User: What surface does this nanobody cover on its target, a reactive intermediate/imine deaminase from Alphaproteobacteria?

Target: MSNSNVITTDRAPAAIGPYSQARVHGGLLFVSGQLPIDPLTGKISSDDPAEQVKQCLTNIQAIAEAAGTSMAHCLKTTVLVTDLSRFADINAAYGQMFTAPYPARATYQVGALPLNAQIEVEAVIAII

Starting nanobody: QVQLVESGGGLVQAGGSLRLSCAASGFTFSIDITAWFRRAPGKEREFVAAIYWSNGKTFYTDSVKGRFTISRDHAKNTVSLQMNSLRPEDTAVYYCATRTRSEARIYWGQGTRVTVSA

The two are predicted to dock like this:
């Protein structure tokens, strides 16, 4: 009949509201926007936006692995920031988390993010 | 083989103190963070306190700030939770958890019971 298309893992922040960590359809994994929360503590551990983007991407990586895929199959990211003046540092840290070919990307500034985060990242990842 | 062993639980009256210890052995990878969680009867497991091994940064849930102190000992490969001014609401099974830096795998101990009587 139907198979579960909801992905959950303890290695990423738990869903604490009306959303899933990720959903699967049509060979694609749709990953919820990740705040830079350490899944063990439930807190943001750094005020450095470069460290925050690393944590966001680490959370996405854990969700991808729980779905049986990897960051190497990431097709699209959307990077939300609260301060684009820090883009060079954010971009350098982001780049360390991928190898070519890179996902398609949008980056833009927003007025605020939950928990006073400086970074949030969402992703679409192929399931192979 | 990797082991996390908690100790120091027991029965104590409200206002008292206990010191929990989490001993880690058998780890072949660097430890990133050690944390304490607790599960009260009928409730979900909740975060209590954590310490990062590299820089010693600590985090606490609001209900324990000022009463609990987490610390690490590199020589003994242990993490301790000093629990002062205990309240009946602190009654729970306390678990330690450790995440390695390279694997990002979380290892859990078996838990130690803390009971705080009125």
């Amino acid at each position: 009949m139907s198979n579960s298309n909801v992905i959950t893992t303890d290695r990423a922040p738990a869903a604490i509201g009306p959303y899933s960590q990720a959903r699967v359809h049509g060979g694609l994994l749709f990953v919820s926007g990740q705040l830079p929360i350490d899944p063990l503590t439930g807190k943001i551990s750094s005020d450095d936006p470069a460290e925050q983007v690393k944590q966001c991407l680490t959370n996405i990586q854990a969700i991808a692995e729980a779905a049986g895929t990897s960051m190497a199959h990431c097709l699209k990211t959307t990077v939300l920031v609260t301060d684009l003046s820090r883009f060079a540092d954010i971009n350098a840290a982001y780049g360390q988390m991928f190898t070519a070919p890179y996902p398609a990307r949008a980056t833009y500034q927003v007025g605020a993010l939950p928990l006073n985060a400086q970074i949030e990242v969402e992703a679409v990842i192929a399931i192979i | 083989q990797v082991q996390l062993v908690e100790s120091g639980g027991g029965l104590v009256q409200a206002g008292g103190s206990l010191r929990l210890s989490c001993a880690a052995s058998g780890f072949t990878f660097s430890i990133d963070i050690t944390a304490w969680f607790r599960r009260a009867p009928g409730k979900e497991r909740e975060f209590v306190a954590a310490i990062y091994w590299s820089n010693g940064k600590t985090f606490y849930t609001d209900s324990v700030k000022g009463r609990f102190t987490i610390s690490r000992d590199h020589a003994k490969n242990t993490v301790s939770l000093q629990m002062n001014s205990l309240r009946p609401e602190d009654t729970a099974v306390y678990y330690c958890a450790t995440r390695t830096r390279s694997e990002a795998r979380i290892y859990w101990g078996q838990g130690t019971r803390v009971t705080v009587s009125a």

Expert: It covers an exposed loop beside the target's helices, where the hydrophobic Leu40 lies among the polar Asp38, Thr41, Lys43 and Ser45. All structures and binding effects here are computed, not measured, with designs judged by a model's rating of the interface.

User: The binder's Arg99, in CDR3, forms a salt bridge with target Asp38. What does Arg99Ala do?

Expert: Predicted affinity decreases sharply, and no reliable pose emerges. Alanine has neither the reach nor the charge to pair with the aspartate, which probably explains the loss.

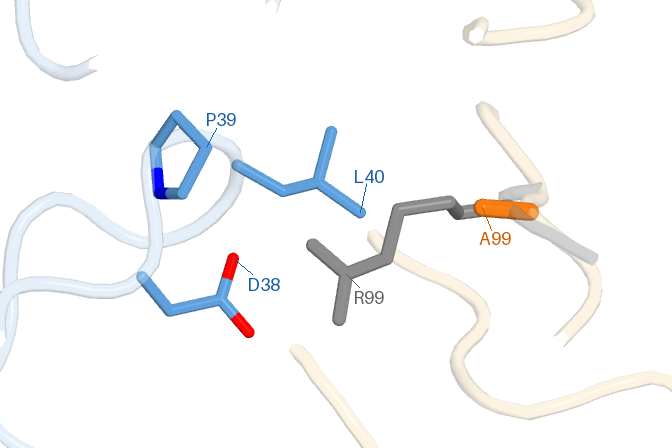
Arg99Ala overlaid on the earlier pose, with the old side chain gray, the new one orange, and target Asp38, Pro39 and Leu40 blue. The close-ups each come from a single predicted structure, whose polar contacts are dashed; the text goes by what most predictions agree on, which may be fewer bonds.

User: What about Arg99Leu with Thr100Val and Arg101Gly? Of these CDR3 residues, only Arg99 has a steady contact.

Expert: The design is far inferior to the start by the score, and its placement is uncertain. Leucine cannot form the salt bridge, though the other replacements may contribute.

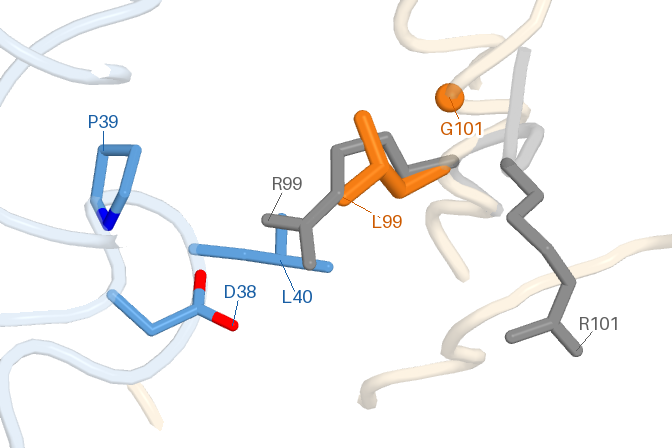
Arg99Leu and Arg101Gly overlaid on the earlier pose, near target Asp38, Pro39 and Leu40.

User: Ile106 in CDR3 rests against target Leu40. How does Ile106Ala fare?

Expert: It underperforms the start badly in silico, with no dependable pose. Binder Ile33, Ala35, Phe37 and Ile106 surround that leucine, and shortening the isoleucine likely opens one wall of this hydrophobic pocket.

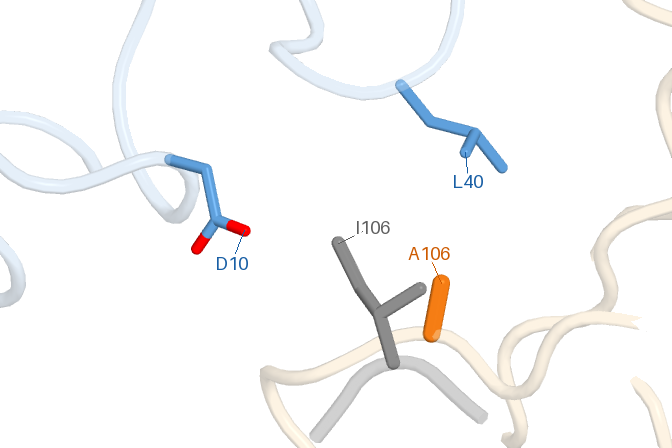
Ile106Ala with target Asp10 and Leu40.

User: Glu103 in CDR3 only grazes target Arg11. And if it becomes tryptophan, Glu103Trp?

Expert: That is computed to be unfavorable against the start. The model cannot place this design with confidence, and so faint an original contact does not explain why.

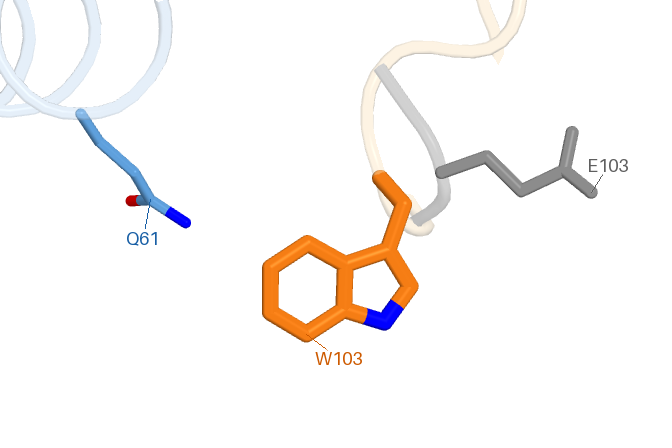
Glu103Trp with target Gln61.

User: Tyr52 in CDR2 hydrogen-bonds to target Asp38 and lies against Ser45. What happens with Tyr52Trp?

Expert: Predicted affinity decreases greatly from the start, and the pose is unresolved. Tryptophan is still aromatic, but it lacks the hydroxyl and may be too broad for this spot.

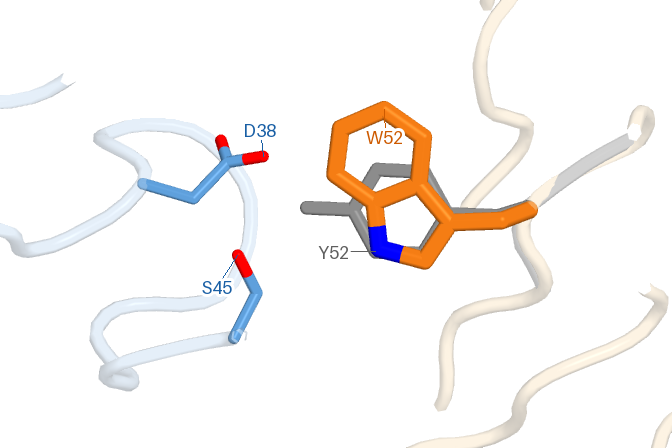
Tyr52Trp overlaid on the earlier pose, beside target Asp38 and Ser45.

User: Suppose Tyr52Ser, Phe59Tyr and Arg99Lys come together. Phe59, in CDR2, lies against target Lys43 and Ser45, while the other two hold Asp38.

Expert: This design is far inferior to the start by the score, with no trustworthy pose. Both partners of target Asp38 become shorter and may fall out of reach, although lysine keeps the charge. No single replacement can be blamed.

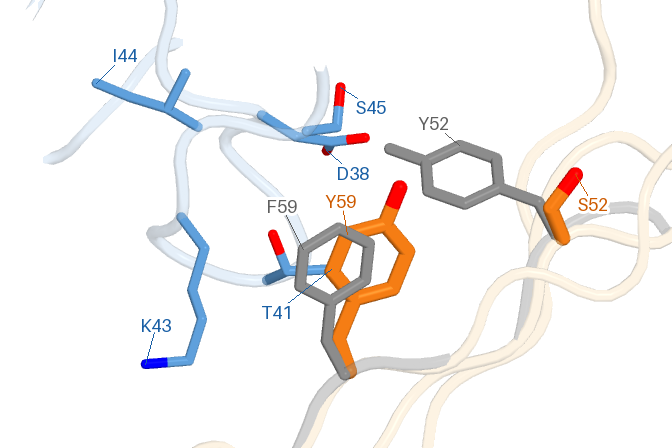
Phe59Tyr and Tyr52Ser overlaid on the earlier pose, near target Asp38, Lys43 and Ser45.

User: How does Arg99Met do in place of the arginine that pairs with target Asp38?

Expert: It is computed to be highly unfavorable relative to the start, and no clear binding mode appears. Methionine is long and flexible but neutral, suggesting that length alone is insufficient here.

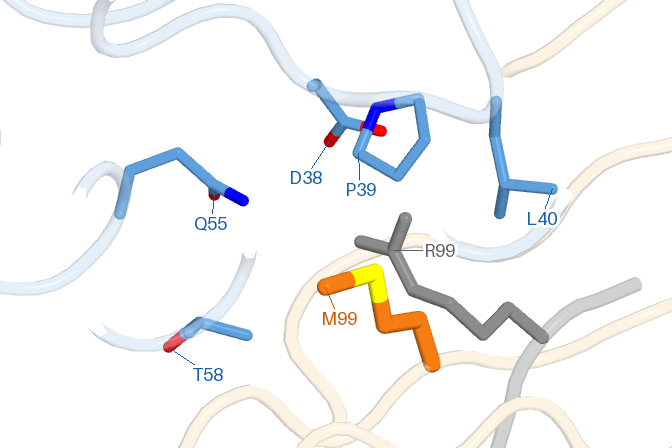
Arg99Met with target Asp38, Pro39, Leu40 and Gln55.

User: And Phe59Trp, changing the ring that meets target Lys43 and Ser45?

Expert: It underperforms the start in silico. Its contacts are uncertain, but a larger ring may fit poorly against this polar edge of the loop.

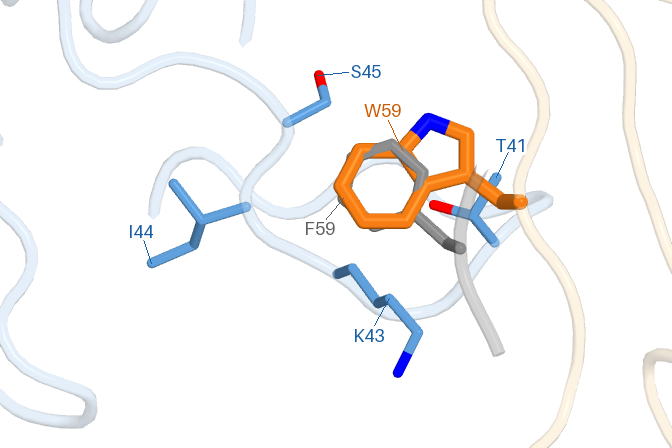
Phe59Trp with target Thr41, Lys43, Ile44 and Ser45.

User: What of Ala50Thr, Arg99Leu and Ala104Leu? Besides the arginine's salt bridge, Ala50 in CDR2 brushes target Thr41, and Ala104 in CDR3 brushes target Arg11.

Expert: Predicted affinity decreases steeply, so the start remains the best design so far. There is no firm pose. Losing the salt bridge could be enough to explain this, leaving the effects of the two alanine replacements unknown.

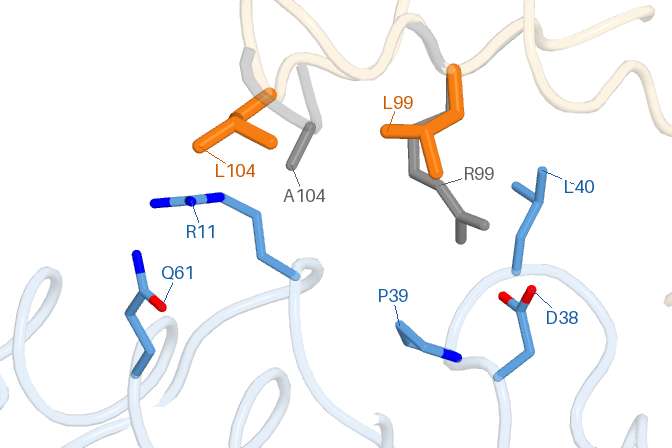
Ala104Leu and Arg99Leu overlaid on the earlier pose, near target Arg11, Asp38 and Gln61.

User: Asp32 in CDR1 has no consistent contact with the target. What does Asp32Phe do?

Expert: It outperforms the start in silico and is carried forward. Phe32 only skims target Asp38, Ser45 and Gln55, but binder Arg99 gains packing against target Pro39 and Leu40 and a hydrogen bond to Gln55. Binder Lys57 and Phe59 lose their contacts with target Ser45. Removing a negative charge near target Asp38 may relieve repulsion, and the ring may help position the arginine.

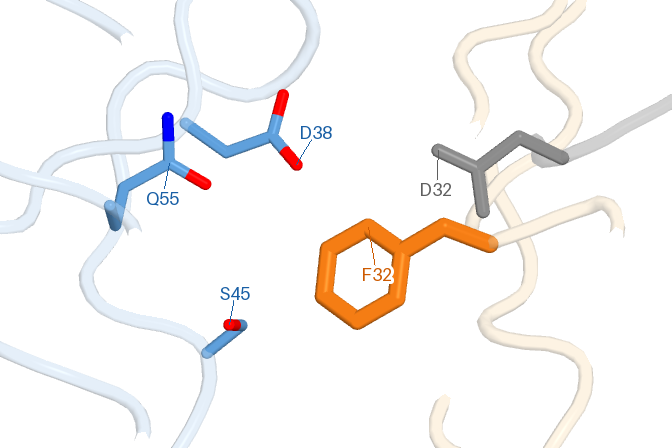
Asp32Phe with target Asp38, Ser45 and Gln55.

User: In that design, Arg101 forms a salt bridge with target Glu51, Ala104 sits against target Gln61 and Ala62, and Trp53 in CDR2 has no steady partner. What about Trp53Leu, Arg101Gly and Ala104Gly?

Expert: The combination is far inferior by the score to the best design so far. Leu53 and Gly101 make no lasting contact, while the backbones of binder Gly104 and Glu103 hydrogen-bond to target Arg11. Binder Lys57 and Phe59 regain target Ser45, but Arg99 leaves target Leu40 and Ile106 leaves target Arg11. The lost helix contacts and a more flexible CDR3 are plausible causes, though the replacements cannot be separated.

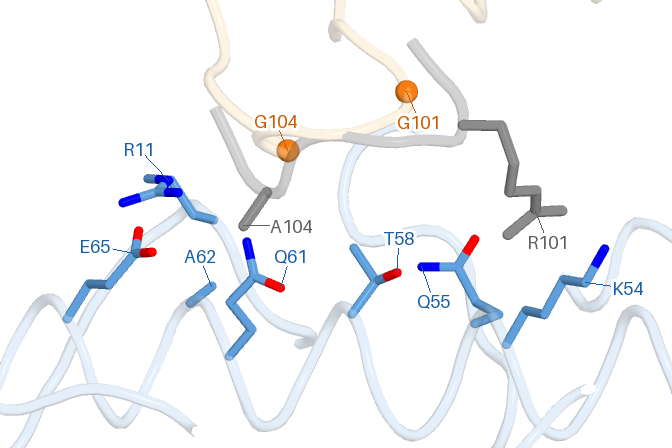
Ala104Gly and Arg101Gly with target Arg11, Lys54, Gln61 and Ala62.

User: Consider Phe59Glu with Ser102Asn and Glu103Arg in CDR3. Phe59 leans on target Lys43, Ser102 has no regular contact, and Glu103 now grazes target Thr58.

Expert: Predicted affinity increases, and all three join Asp32Phe in the best design so far. Glu59 forms a salt bridge with target Lys43, Asn102 packs against target Met97, and Arg103 lightly touches target Thr58 and Gln61. Binder Lys57 recovers its hydrogen bond to the target's Ser45 backbone, while Arg99 loses contact with target Leu40. Giving the lysine an opposite charge plausibly helps, but the credit belongs to the set.

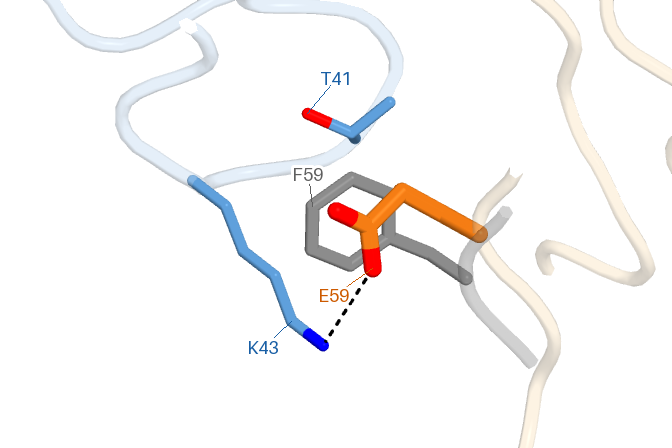
Phe59Glu with target Thr41 and Lys43.

User: Arg99 now touches target Asp38, Pro39 and Gln55. How does Arg99His compare?

Expert: It underperforms the best design so far by a wide margin in silico and has no settled pose. Histidine is shorter and mostly neutral, so it probably cannot hold the aspartate and glutamine together.

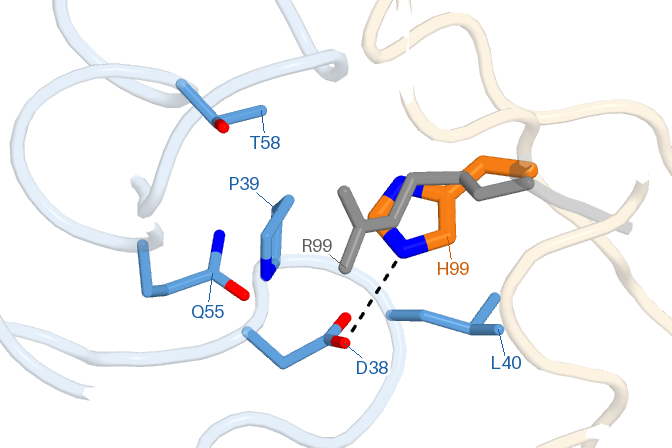
Arg99His with target Asp38, Pro39 and Gln55.

User: What about Ala35Ser in CDR1 with Arg101Lys and Arg105Asn in CDR3? Ala35 contacts target Leu40, Arg101 pairs with target Glu51 close to the like-charged Lys54, and Arg105 brushes target Arg11.

Expert: Together they are computed to be unfavorable against the best design so far. Ser35 keeps the packing and hydrogen-bonds to the target's Leu40 backbone, Lys101 keeps the salt bridge, and Asn105 hydrogen-bonds to target Arg11. Target Pro39 meets binder Ile106 instead of Arg99, and binder Asn102 loses target Met97. The new hydrogen bonds may not repay the lost packing and the cost of taking polar groups out of water.

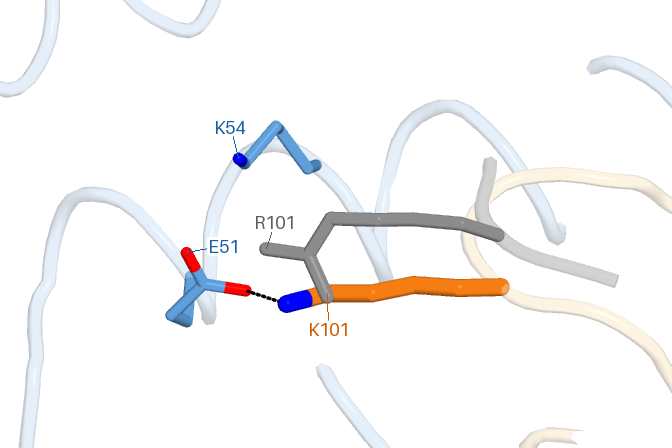
Arg101Lys with target Glu51 and Lys54.

User: And Ala35Asp, Tyr52Phe and Arg99Ser? The alanine adjoins target Leu40, and the other two engage Asp38.

Expert: Predicted affinity decreases markedly from the best design so far, with no credible pose. The set removes the hydroxyl and positive charge that meet target Asp38 and puts an acid in a hydrophobic pocket. Any of these could hurt.

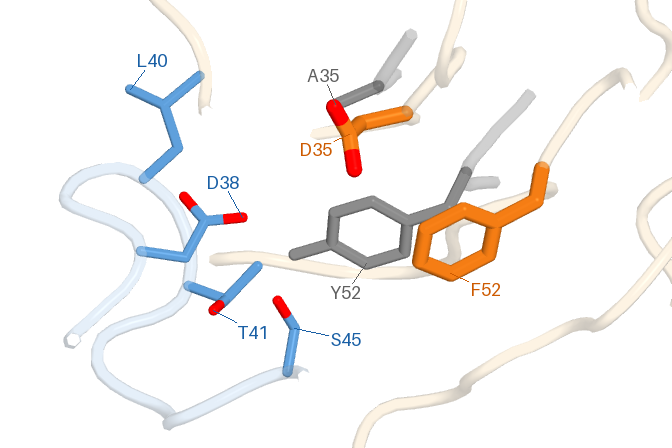
Tyr52Phe and Ala35Asp with target Asp38, Leu40, Thr41 and Ser45.

User: What does Arg99Asn alone do, where arginine reaches target Asp38, Pro39 and Gln55?

Expert: By the score it is far inferior to the best design so far, and its position on the target is unclear. Asparagine can hydrogen-bond, but polarity without reach or charge appears inadequate.

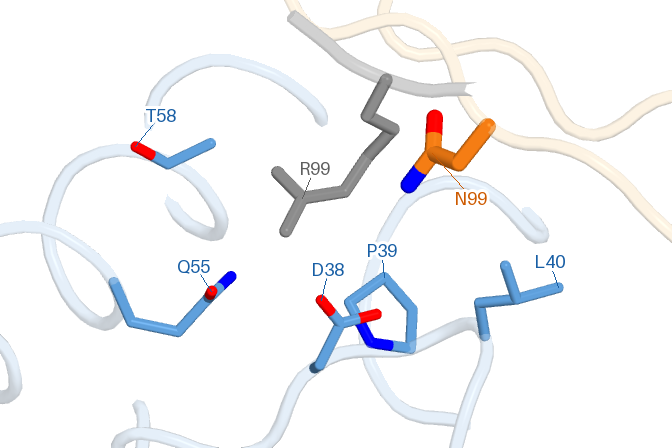
Arg99Asn with target Asp38, Pro39 and Gln55.

User: Ala97, at the base of CDR3, just reaches target Leu40. How does Ala97Phe fare?

Expert: It is computed to be strongly unfavorable against the best design so far. No pose is convincing, but the ring may crowd the space that the target's leucine occupies.

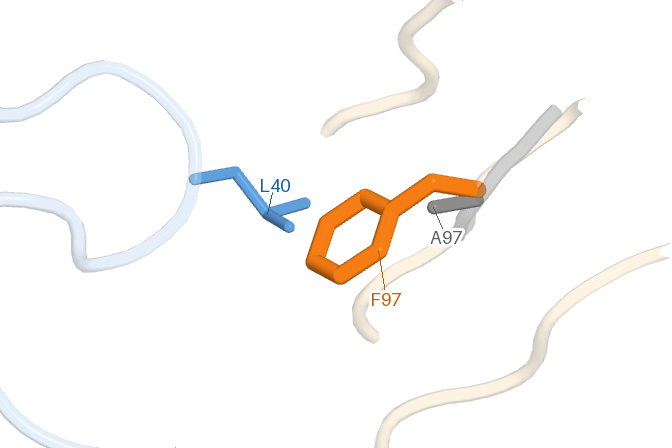
Ala97Phe overlaid on the earlier pose, beside target Leu40.

User: Which design is best overall?

Expert: The one carrying Asp32Phe, Phe59Glu, Ser102Asn and Glu103Arg. It is far superior to the start by the score, and its interface is predicted with moderate confidence.

Final nanobody: QVQLVESGGGLVQAGGSLRLSCAASGFTFSIFITAWFRRAPGKEREFVAAIYWSNGKTEYTDSVKGRFTISRDHAKNTVSLQMNSLRPEDTAVYYCATRTRNRARIYWGQGTRVTVSA

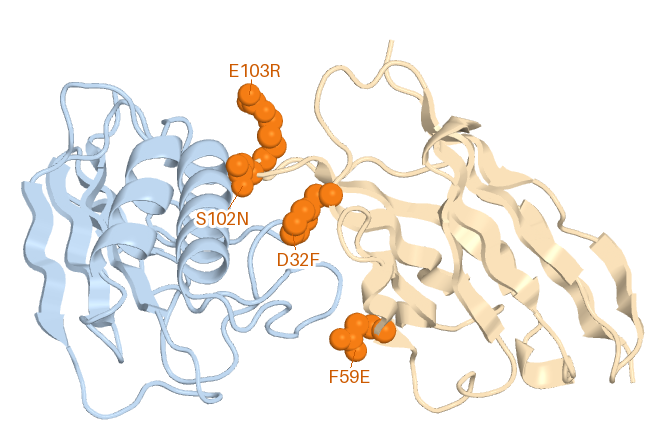
The final complex, with the target pale blue, the binder pale orange, and side chains that differ from the start as orange spheres.

User: What does this target want from a binder?

Expert: The predictions favor a hydrophobic pocket for target Leu40, built from binder Ile33, Ala35, Phe37 and Ile106, with framework Phe47 against target Thr41. Target Asp38 is best served by the hydroxyl of binder Tyr52 and the long, positive Arg99, which also reaches target Gln55. Nearby, binder position 32 does better with phenylalanine than with an acid.

Around that core, the favored design pairs binder Glu59 with target Lys43, Lys57 with the target's Ser45 backbone, and Arg101 with target Glu51, while binder Asn102 and Ala104 lie against the helices. The individual worth of these contacts is less certain.

The predictions argue against replacing binder Arg99, shrinking Ile106, adding bulk at Ala97, or putting tryptophan at positions 52, 59 or 103. Glycines in CDR3 and polar residues at binder position 35 also look best avoided, though that evidence comes only from combined replacements.